A nanobody against an avian beta-glucosidase

A phenylalanine on a strand of the target offers a broad, oily surface at this site, among neighbouring strands, short helices and tyrosine-rich loops. The target is a beta-glucosidase from Neognathae, possibly just one domain of it. Every structure and binding effect here is a model's prediction, plausible but never measured.

Target sequence: MENYTMEGRTYRYYGQEAPLYPFGYGLSYTTFQYRDLVLSPPALPVCANLSVSVVLENTGQRDGEEVVQLYLRWEQSSVPVPRWQLVAFRRVAVLAGRETKLSFQVVAEQRAIWAQDWHLEPGTFTLFVGGQQPGQQMRVPSEVLSARFTVTGAARPLRGC

Starting nanobody: QVQLVESGGGLVQAGGSLRLSCAASGRTSIILQTGWFRQAPGKEREFVAAIIWLGDRTYYADSVKGRFTISRDNAKNTVYLQMNSLKPEDTAVYYCAARAAVSPYVSNPGEYRYWGQGTQVTVSS

A model of the two together, with the target as the first chain:
């Protein structure tokens, strides 16, 4: 299937659409670092939401804003899924040399996949938090942190949650 | 959950304009992407336009570029489709759709979880 890769592997996500622009691609005149990424709970039932906290520090000499982005990756899935999906973002202003603690929620439906219905499955996921898409060219001097969590229990339709 | 309601459809002469609205209610804070799709009788549902909420980036089907504009008003939880220079081939039921994530496949209807009931647009010659 040499010339057919898009149709045969992840066809439910293929379109002939404009590519997604990189998010958080910085025009910032300062630098940011992320630390203390905490997922709570690190193992959760299929219908549960995930709480996320992280510290954002402005390590540079100027006040600035960061567009903090959360991406979700399925480590395995019963059907093709995109390599990752953006599930939250927030524009955050931080004074030079200061830091702020951020909280987000990643809701169960953001893990849903289409397999005859909208559906939640157990499995392992990676959450990425940073100022840019995971694997994007790292020209901005900030990190993309990641942590894994697991979803437990039997697969079930999303509407049953 | 999230409910979407389209409005603004109707009958219009070729060359005219219509503005469609997609009002969201319920858990609207989880919406990160909204699209417009259309379906003419006997045809497959096709992509028209999408807007992603990060940076308000917009995407259009080739058949509508330059004529249609998608926009949003976050305070009203409403997404709009301004349709100018309408043609008889734009006649269809227009659906808005939304999802709680952003992916590179904005034009794939299978990416959208929430759908409105549709609004009819008829363009007479």
């Amino acid at each position: 299937m040499e010339n057919y890769t898009m149709e045969g592997r992840t066809y439910r996500y293929y379109g002939q659409e404009a590519p997604l622009y990189p998010f958080g691609y910085g025009l910032s005149y300062t630098t940011f670092q992320y630390r203390d990424l905490v997922l709570s709970p690190p193992a959760l039932p299929v219908c549960a939401n995930l709480s996320v906290s992280v510290v954002l520090e402005n390590t540079g000499q100027r006040d600035g804003e960061e567009v903090v982005q959360l991406y979700l990756r399925w480590e395995q899935s019963s059907v093709p899924v995109p390599r990752w999906q953006l599930v939250a973002f927030r524009r955050v202003a931080v004074l030079a040399g200061r830091e702020t603690k951020l909280s987000f929620q990643v809701v169960a439906e953001q893990r849903a996949i289409w397999a005859q219905d909208w559906h939640l499955e157990p499995g392992t996921f990676t959450l990425f938090v940073g100022g840019q898409q995971p694997g994007q060219q790292m020209r901005v001097p900030s990190e993309v942190l990641s942590a894994r969590f697991t979803v437990t229990g039997a697969a079930r339709p999303l509407r049953g949650c | 959950q999230v409910q979407l309601v389209e409005s603004g459809g109707g009958l219009v002469q070729a060359g005219g304009s219509l503005r469609l609205s997609c009002a969201a209610s319920g858990r609207t804070s989880i919406i990160l992407q909204t699209g417009w799709f259309r379906q003419a009788p006997g045809k497959e549902r096709e992509f028209v336009a999408a807007i992603i909420w990060l940076g308000d980036r917009t995407y259009y089907a080739d058949s509508v570029k330059g004529r249609f504009t998608i926009s949003r008003d976050n305070a009203k939880n409403t997404v709009y489709l301004q349709m100018n220079s309408l043609k008889p081939e734009d006649t269809a039921v227009y659906y808005c759709a939304a999802r709680a994530a952003v992916s590179p496949y904005v034009s794939n209807p299978g990416e959208y979880r929430y759908w409105g009931q549709g609004t009819q647009v008829t363009v007479s010659s």

Numbering is sequential along each chain, with no antibody scheme. Replacements are always in the binder, and each trial is compared with the template, the best design so far. Initially, binder L32, W53 and L54 rest against target F89, while binder V102, in CDR3, makes a backbone-to-backbone hydrogen bond with target L86.

Trial 1. Q: What do S107D, N108T and R113S do in CDR3? A: They are predicted to be severely damaging, and the template stays. No reliable binding arrangement emerges. S107 and N108 only graze the target, whereas R113 lies against target E109, W118 and L158. Serine cannot reach as far, which may matter, though the replacements cannot be separated.

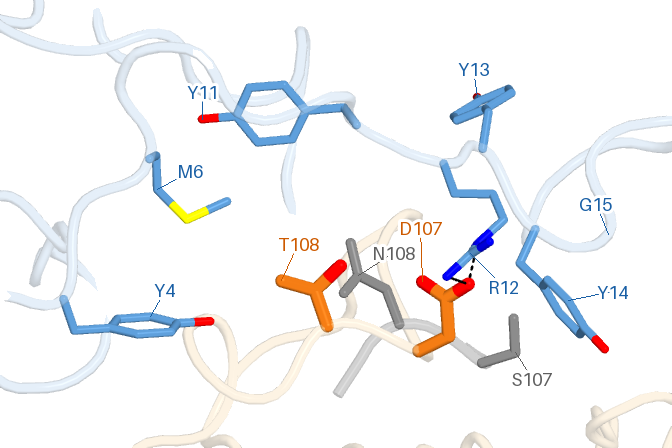
Binder N108T and S107D near target Y11, Y13 and G15, with old side chains gray, new ones orange and target residues blue. Only one of the repeated predictions is pictured each time, with dashes for its possible hydrogen bonds; only those that persist from model to model count as bonds in the text.

Trial 2. Q: How does the CDR3 pair R99E and Y105V fare? A: It comes out far behind in the prediction, with no dependable placement, and is dropped. In the template, R99 hydrogen-bonds to target Q85 and Y105 lies against target Y13 and Y14. Reversing the charge or losing the ring could be responsible.

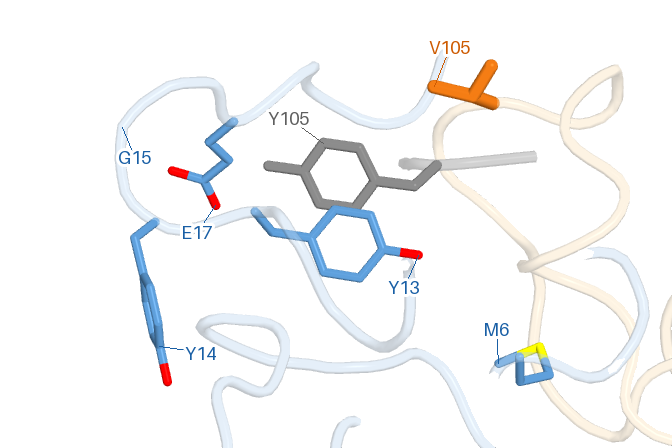
Binder Y105V near target Y13 and Y14.

Trial 3. Q: What about R57Y in CDR2, with Y105V and V106P in CDR3? A: This is expected to be a much weaker binder, so the template stands. The model again cannot place it convincingly. R57 normally leans on target Y21, while V106 has no lasting partner. Y105V is shared with the previous trial, making it a suspect, although proline could also distort the loop.

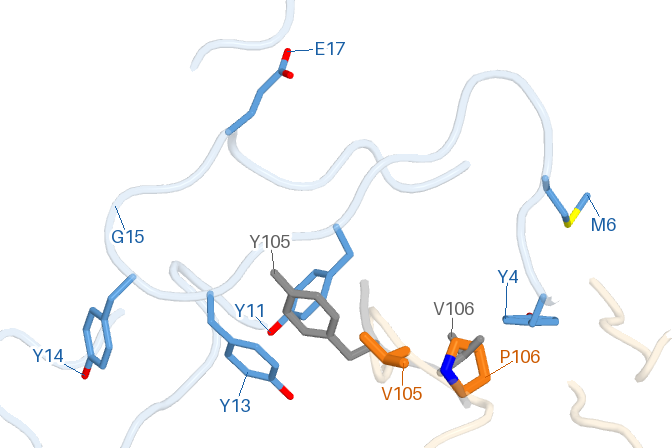
Binder Y105V and V106P near target Y13 and Y14.

Trial 4. Q: What follows from W53Y and L54I in CDR2? A: The pair comes out ahead in the prediction and enters the template. Y53 keeps the tryptophan's contact with target F89. I54 retains target L86 and F89 and adds Y21, V67 and Q69, as the binder shifts and its S103 leaves target P82. Isoleucine may fill this largely hydrophobic patch better, but neither replacement is tested alone.

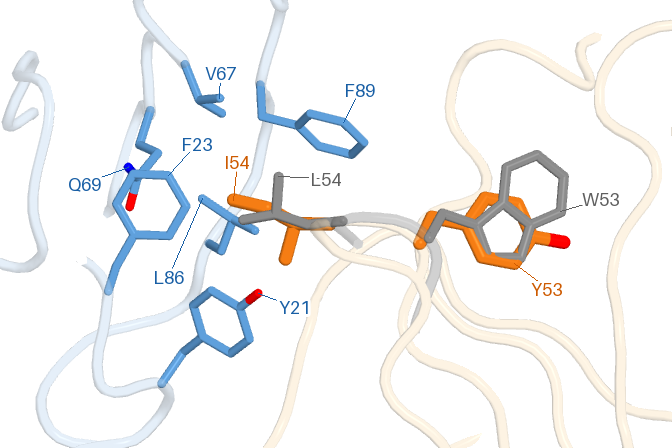
Binder L54I and W53Y near target V67, Q69, L86 and F89.

Trial 5. Q: What happens with I54L in CDR2, plus R99L and Y105D in CDR3? A: The prediction puts them behind, and none is kept. L54 loses target V67, L99 cannot hydrogen-bond to target Q85, and D105 gives up the tyrosine's packing and backbone hydrogen bond at target Y11. The binder moves: its L32 gains target L86, but its V102 loses the backbone bond there. Any of these losses could contribute.

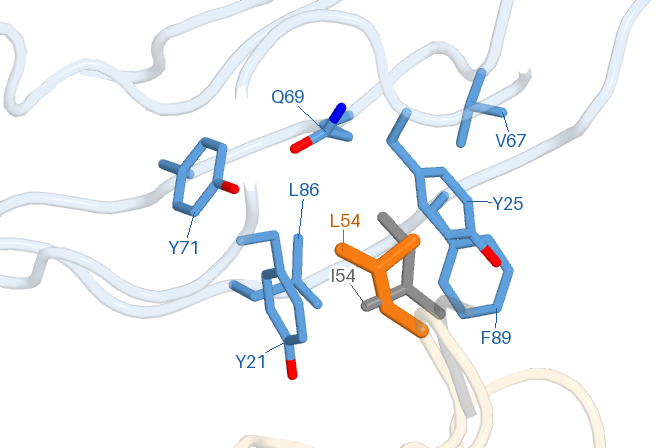
Binder I54L near target V67, L86 and F89.

Trial 6. Q: How do A100P, Y105L and G110S affect CDR3? A: They are predicted to be tolerated, leaving the template as it is. P100 preserves the backbone hydrogen bond to target Q110. L105 still covers target Y11 without the hydrogen bond, suggesting that hydrophobic bulk can suffice here. S110 only brushes the target, and after a shift binder R113 bonds to the backbone of target E109.

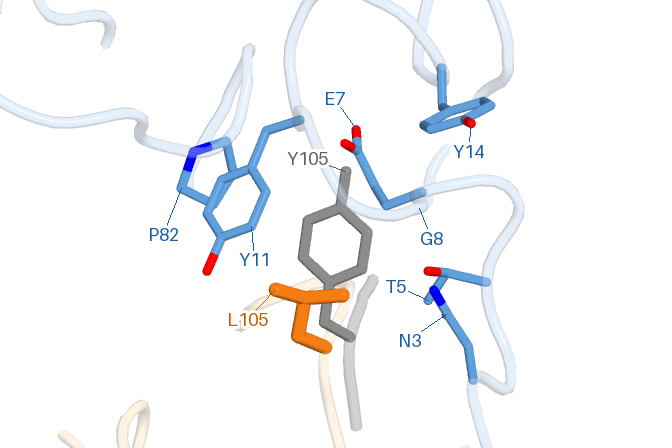
Binder Y105L near target Y11, Y14 and P82.

Trial 7. Q: What comes of R27L in CDR1, R57L in CDR2 and Y105H in CDR3? A: A weaker binder is expected, and the template is retained. L27 forfeits arginine's salt bridge with target E109, and L57 keeps target P22 but loses Y21. In the shifted complex, H105 stays against target Y11 while its hydrogen bond goes to target E17 instead. The lost charge pair is a plausible cost.

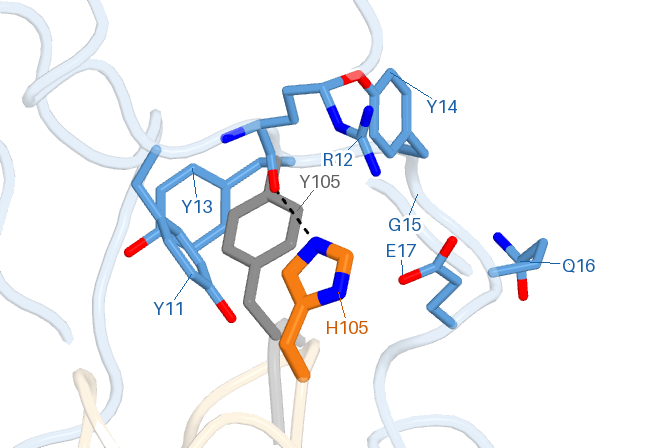
Binder Y105H near target Y11 and E17.

Trial 8. Q: What is the effect of Y59W in CDR2 with G110Y and R113M in CDR3? A: The combination is predicted to be advantageous and becomes the template. Where glycine merely grazes target W118, Y110 settles against target M6, R9 and W114. M113 keeps target W118 but loses L158, and W59 contributes only glancing contacts. As the binder shifts, its Y105 gains target P82 and its Y114 loses a hydrogen bond to target E109. Added nonpolar packing may explain the gain.

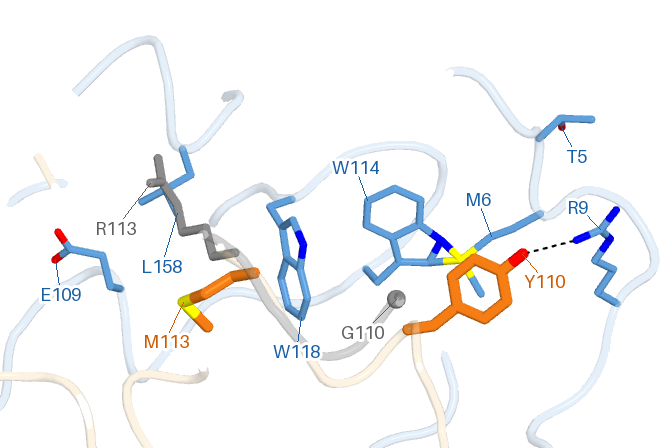
Binder G110Y and R113M near target M6, R9, W114 and W118.

Trial 9. Q: Where do G55A in CDR2 and N108L and E111Y in CDR3 lead? A: They come out level in the prediction and are not adopted. A55 now meets target Y21 and Y25, and L108 meets target Y11. Y111 exchanges glutamate's packing and hydrogen bond at target Y11 for a bond to target Q85. The binder also shifts, and the new contacts bring no evident net benefit.

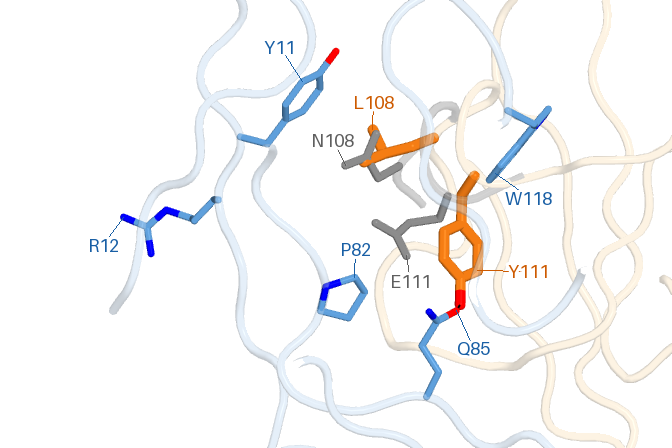
Binder E111Y and N108L near target Y11 and Q85.

Trial 10. Q: How about I54M in CDR2, with R99Y and Y110W in CDR3? A: Predicted binding hardly changes, so the template remains. Flexible M54 covers isoleucine's patch and also reaches target Y21. Y99 preserves the hydrogen bond to target Q85 and adds packing on Q85 and W118, suggesting that position 99 need not be charged. W110 loses the tyrosine's close contacts, perhaps offsetting these additions.

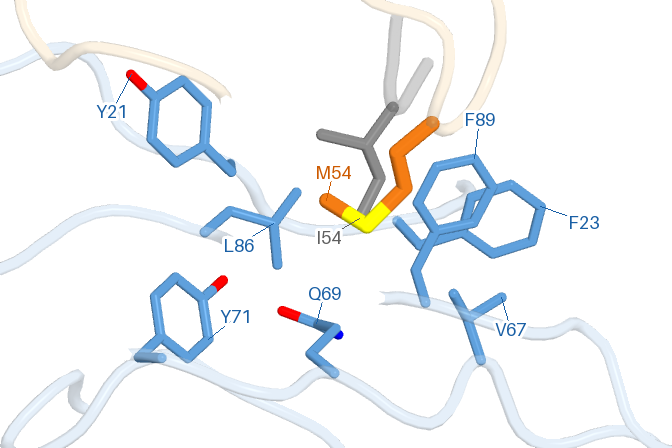
Binder I54M near target Y21, V67, L86 and F89.

Trial 11. Q: What do R57S and W59Y do in CDR2? A: The model tolerates them without preferring them, and they are set aside. Position 57 only skims the target with either residue. Y59, unlike tryptophan, rests on target P19 and hydrogen-bonds to the backbone of target L20. Meanwhile binder V102 loses L20 and binder I30 gains target V107, so the changes may balance.

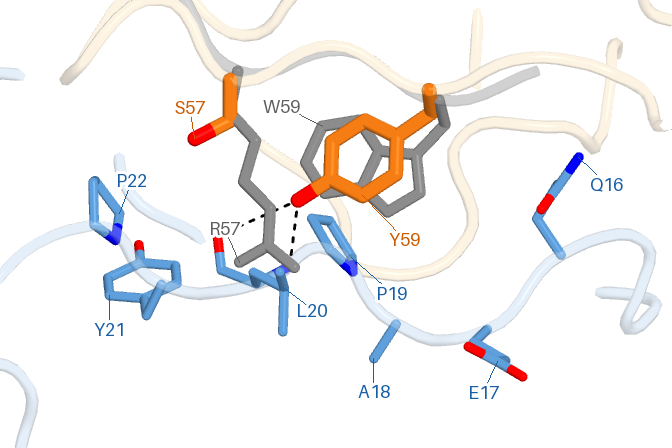
Binder W59Y and R57S near target P19, L20 and P22.

Trial 12. Q: What results from I30N in CDR1, with R99L and V106N in CDR3? A: The design falls far behind in the prediction and is discarded. N30 turns a light touch into packing on target V107 and Q110 and hydrogen bonds to Q110 and the Q105 backbone; position 106 stays unengaged. However, L99 loses target Q85, and the binder shifts, pulling its Y105 off target Y13 and P82. Binder V102 also loses its backbone bond to target L86, as in the other R99L trial, hinting that leucine unsettles CDR3.

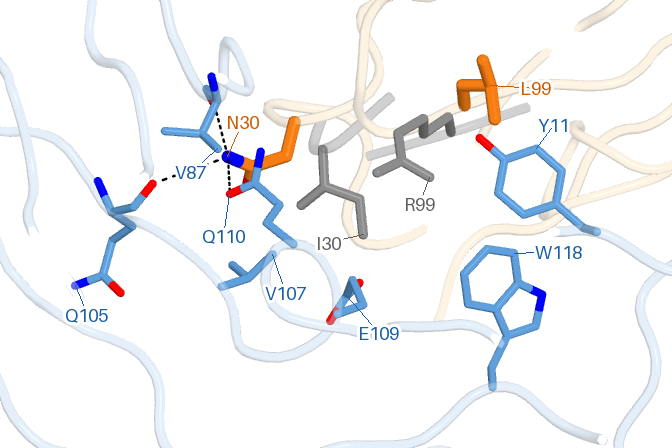
Binder I30N and R99L near target Q105, V107 and Q110.

Trial 13. Q: What happens with T34S in CDR1, plus A100P and Y110G in CDR3? A: A stronger binder is expected, and this becomes the template. P100 keeps the backbone bond to target Q110 and adds packing on target E109 and Q110, while binder M113 regains target L158. Position 34 has no stable contact either way. G110 surrenders the tyrosine's packing, so that ring appears dispensable. Proline may brace the loop, though its earlier combination is neutral and the credit is uncertain.

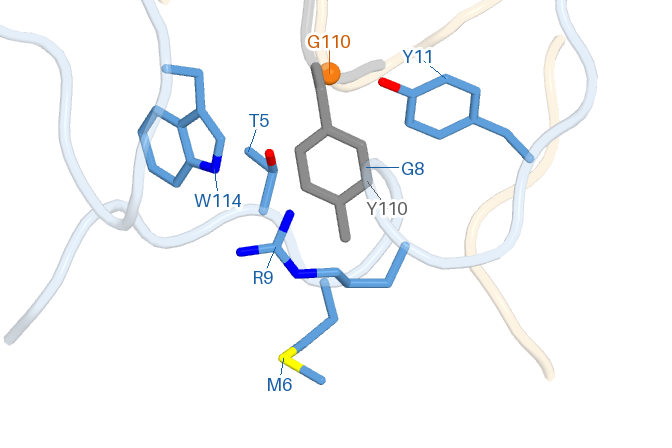
Binder Y110G near target M6, R9 and W114.

Trial 14. Q: How do W59Y in CDR2 and A101V and N108G in CDR3 fare? A: They are predicted to be neutral and are not carried forward. V101 adds target Q110 to alanine's contact with target Q85, while positions 59 and 108 offer little before or after. Binder R99 loses its hydrogen bond to Q85, so that bond alone seems not to be essential.

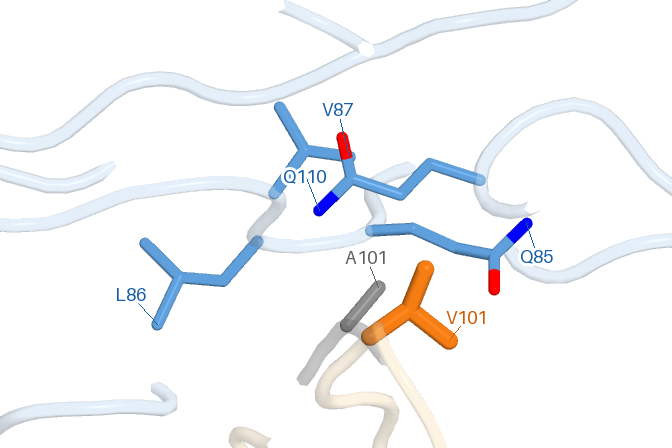
Binder A101V near target Q85 and Q110.

Trial 15. Q: What do W59Y in CDR2 and E111A in CDR3 change? A: The prediction is about even, and the template holds. Both positions only brush the target before and after, which probably explains their tolerance. The binder shifts and its V102 leaves target L20 without evident cost.

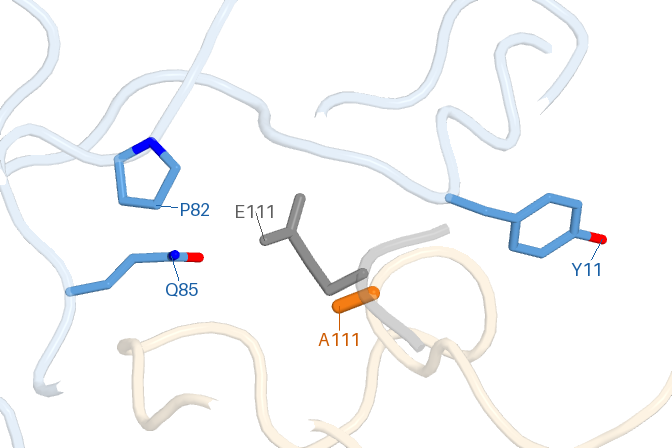
Binder E111A near target Y11, P82 and Q85.

The best design overall is the template from trial 13, which comes out far ahead of the start in the prediction and has a confidently modelled interface. It carries T34S, W53Y, L54I, Y59W, A100P and R113M.

Final nanobody: QVQLVESGGGLVQAGGSLRLSCAASGRTSIILQSGWFRQAPGKEREFVAAIIYIGDRTWYADSVKGRFTISRDNAKNTVYLQMNSLKPEDTAVYYCAARPAVSPYVSNPGEYMYWGQGTQVTVSS

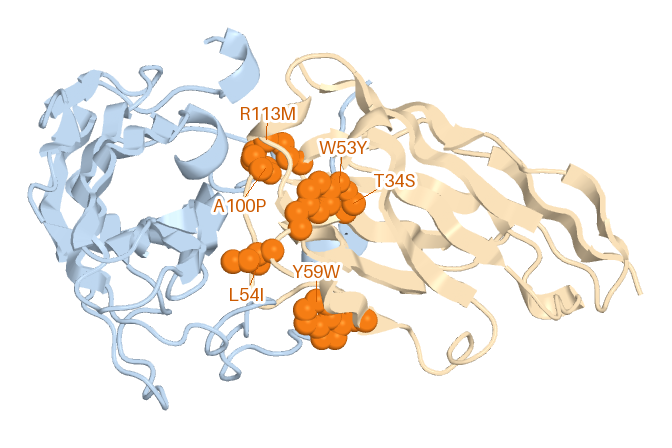
The whole final complex, with the target pale blue, the binder pale orange and side chains that differ from the start as orange spheres.

What does this target want? The predictions favor hydrophobic cover around target F89 and L86: binder L32, an aromatic ring at 53, and isoleucine or methionine at 54. They favor a CDR3 in which V102 pairs with the backbone of target L86, P100 meets target E109 and Q110, and arginine or tyrosine at 99 can reach target Q85. Binder 105 suits tyrosine or leucine beside the target's tyrosine-rich loop, and 113 suits a long side chain such as methionine against target W118 and L158. Binder R27 supplies a positive partner for target E109. Binder positions 59, 108, 110 and 111 look more forgiving.

Although no replacement is tested alone, the predictions argue against leucine or glutamate at binder 99, valine, aspartate or histidine at 105, serine at 113 and loss of the charge at 27. Above all, they disfavor adding peripheral contacts at the expense of the backbone pairing with target L86.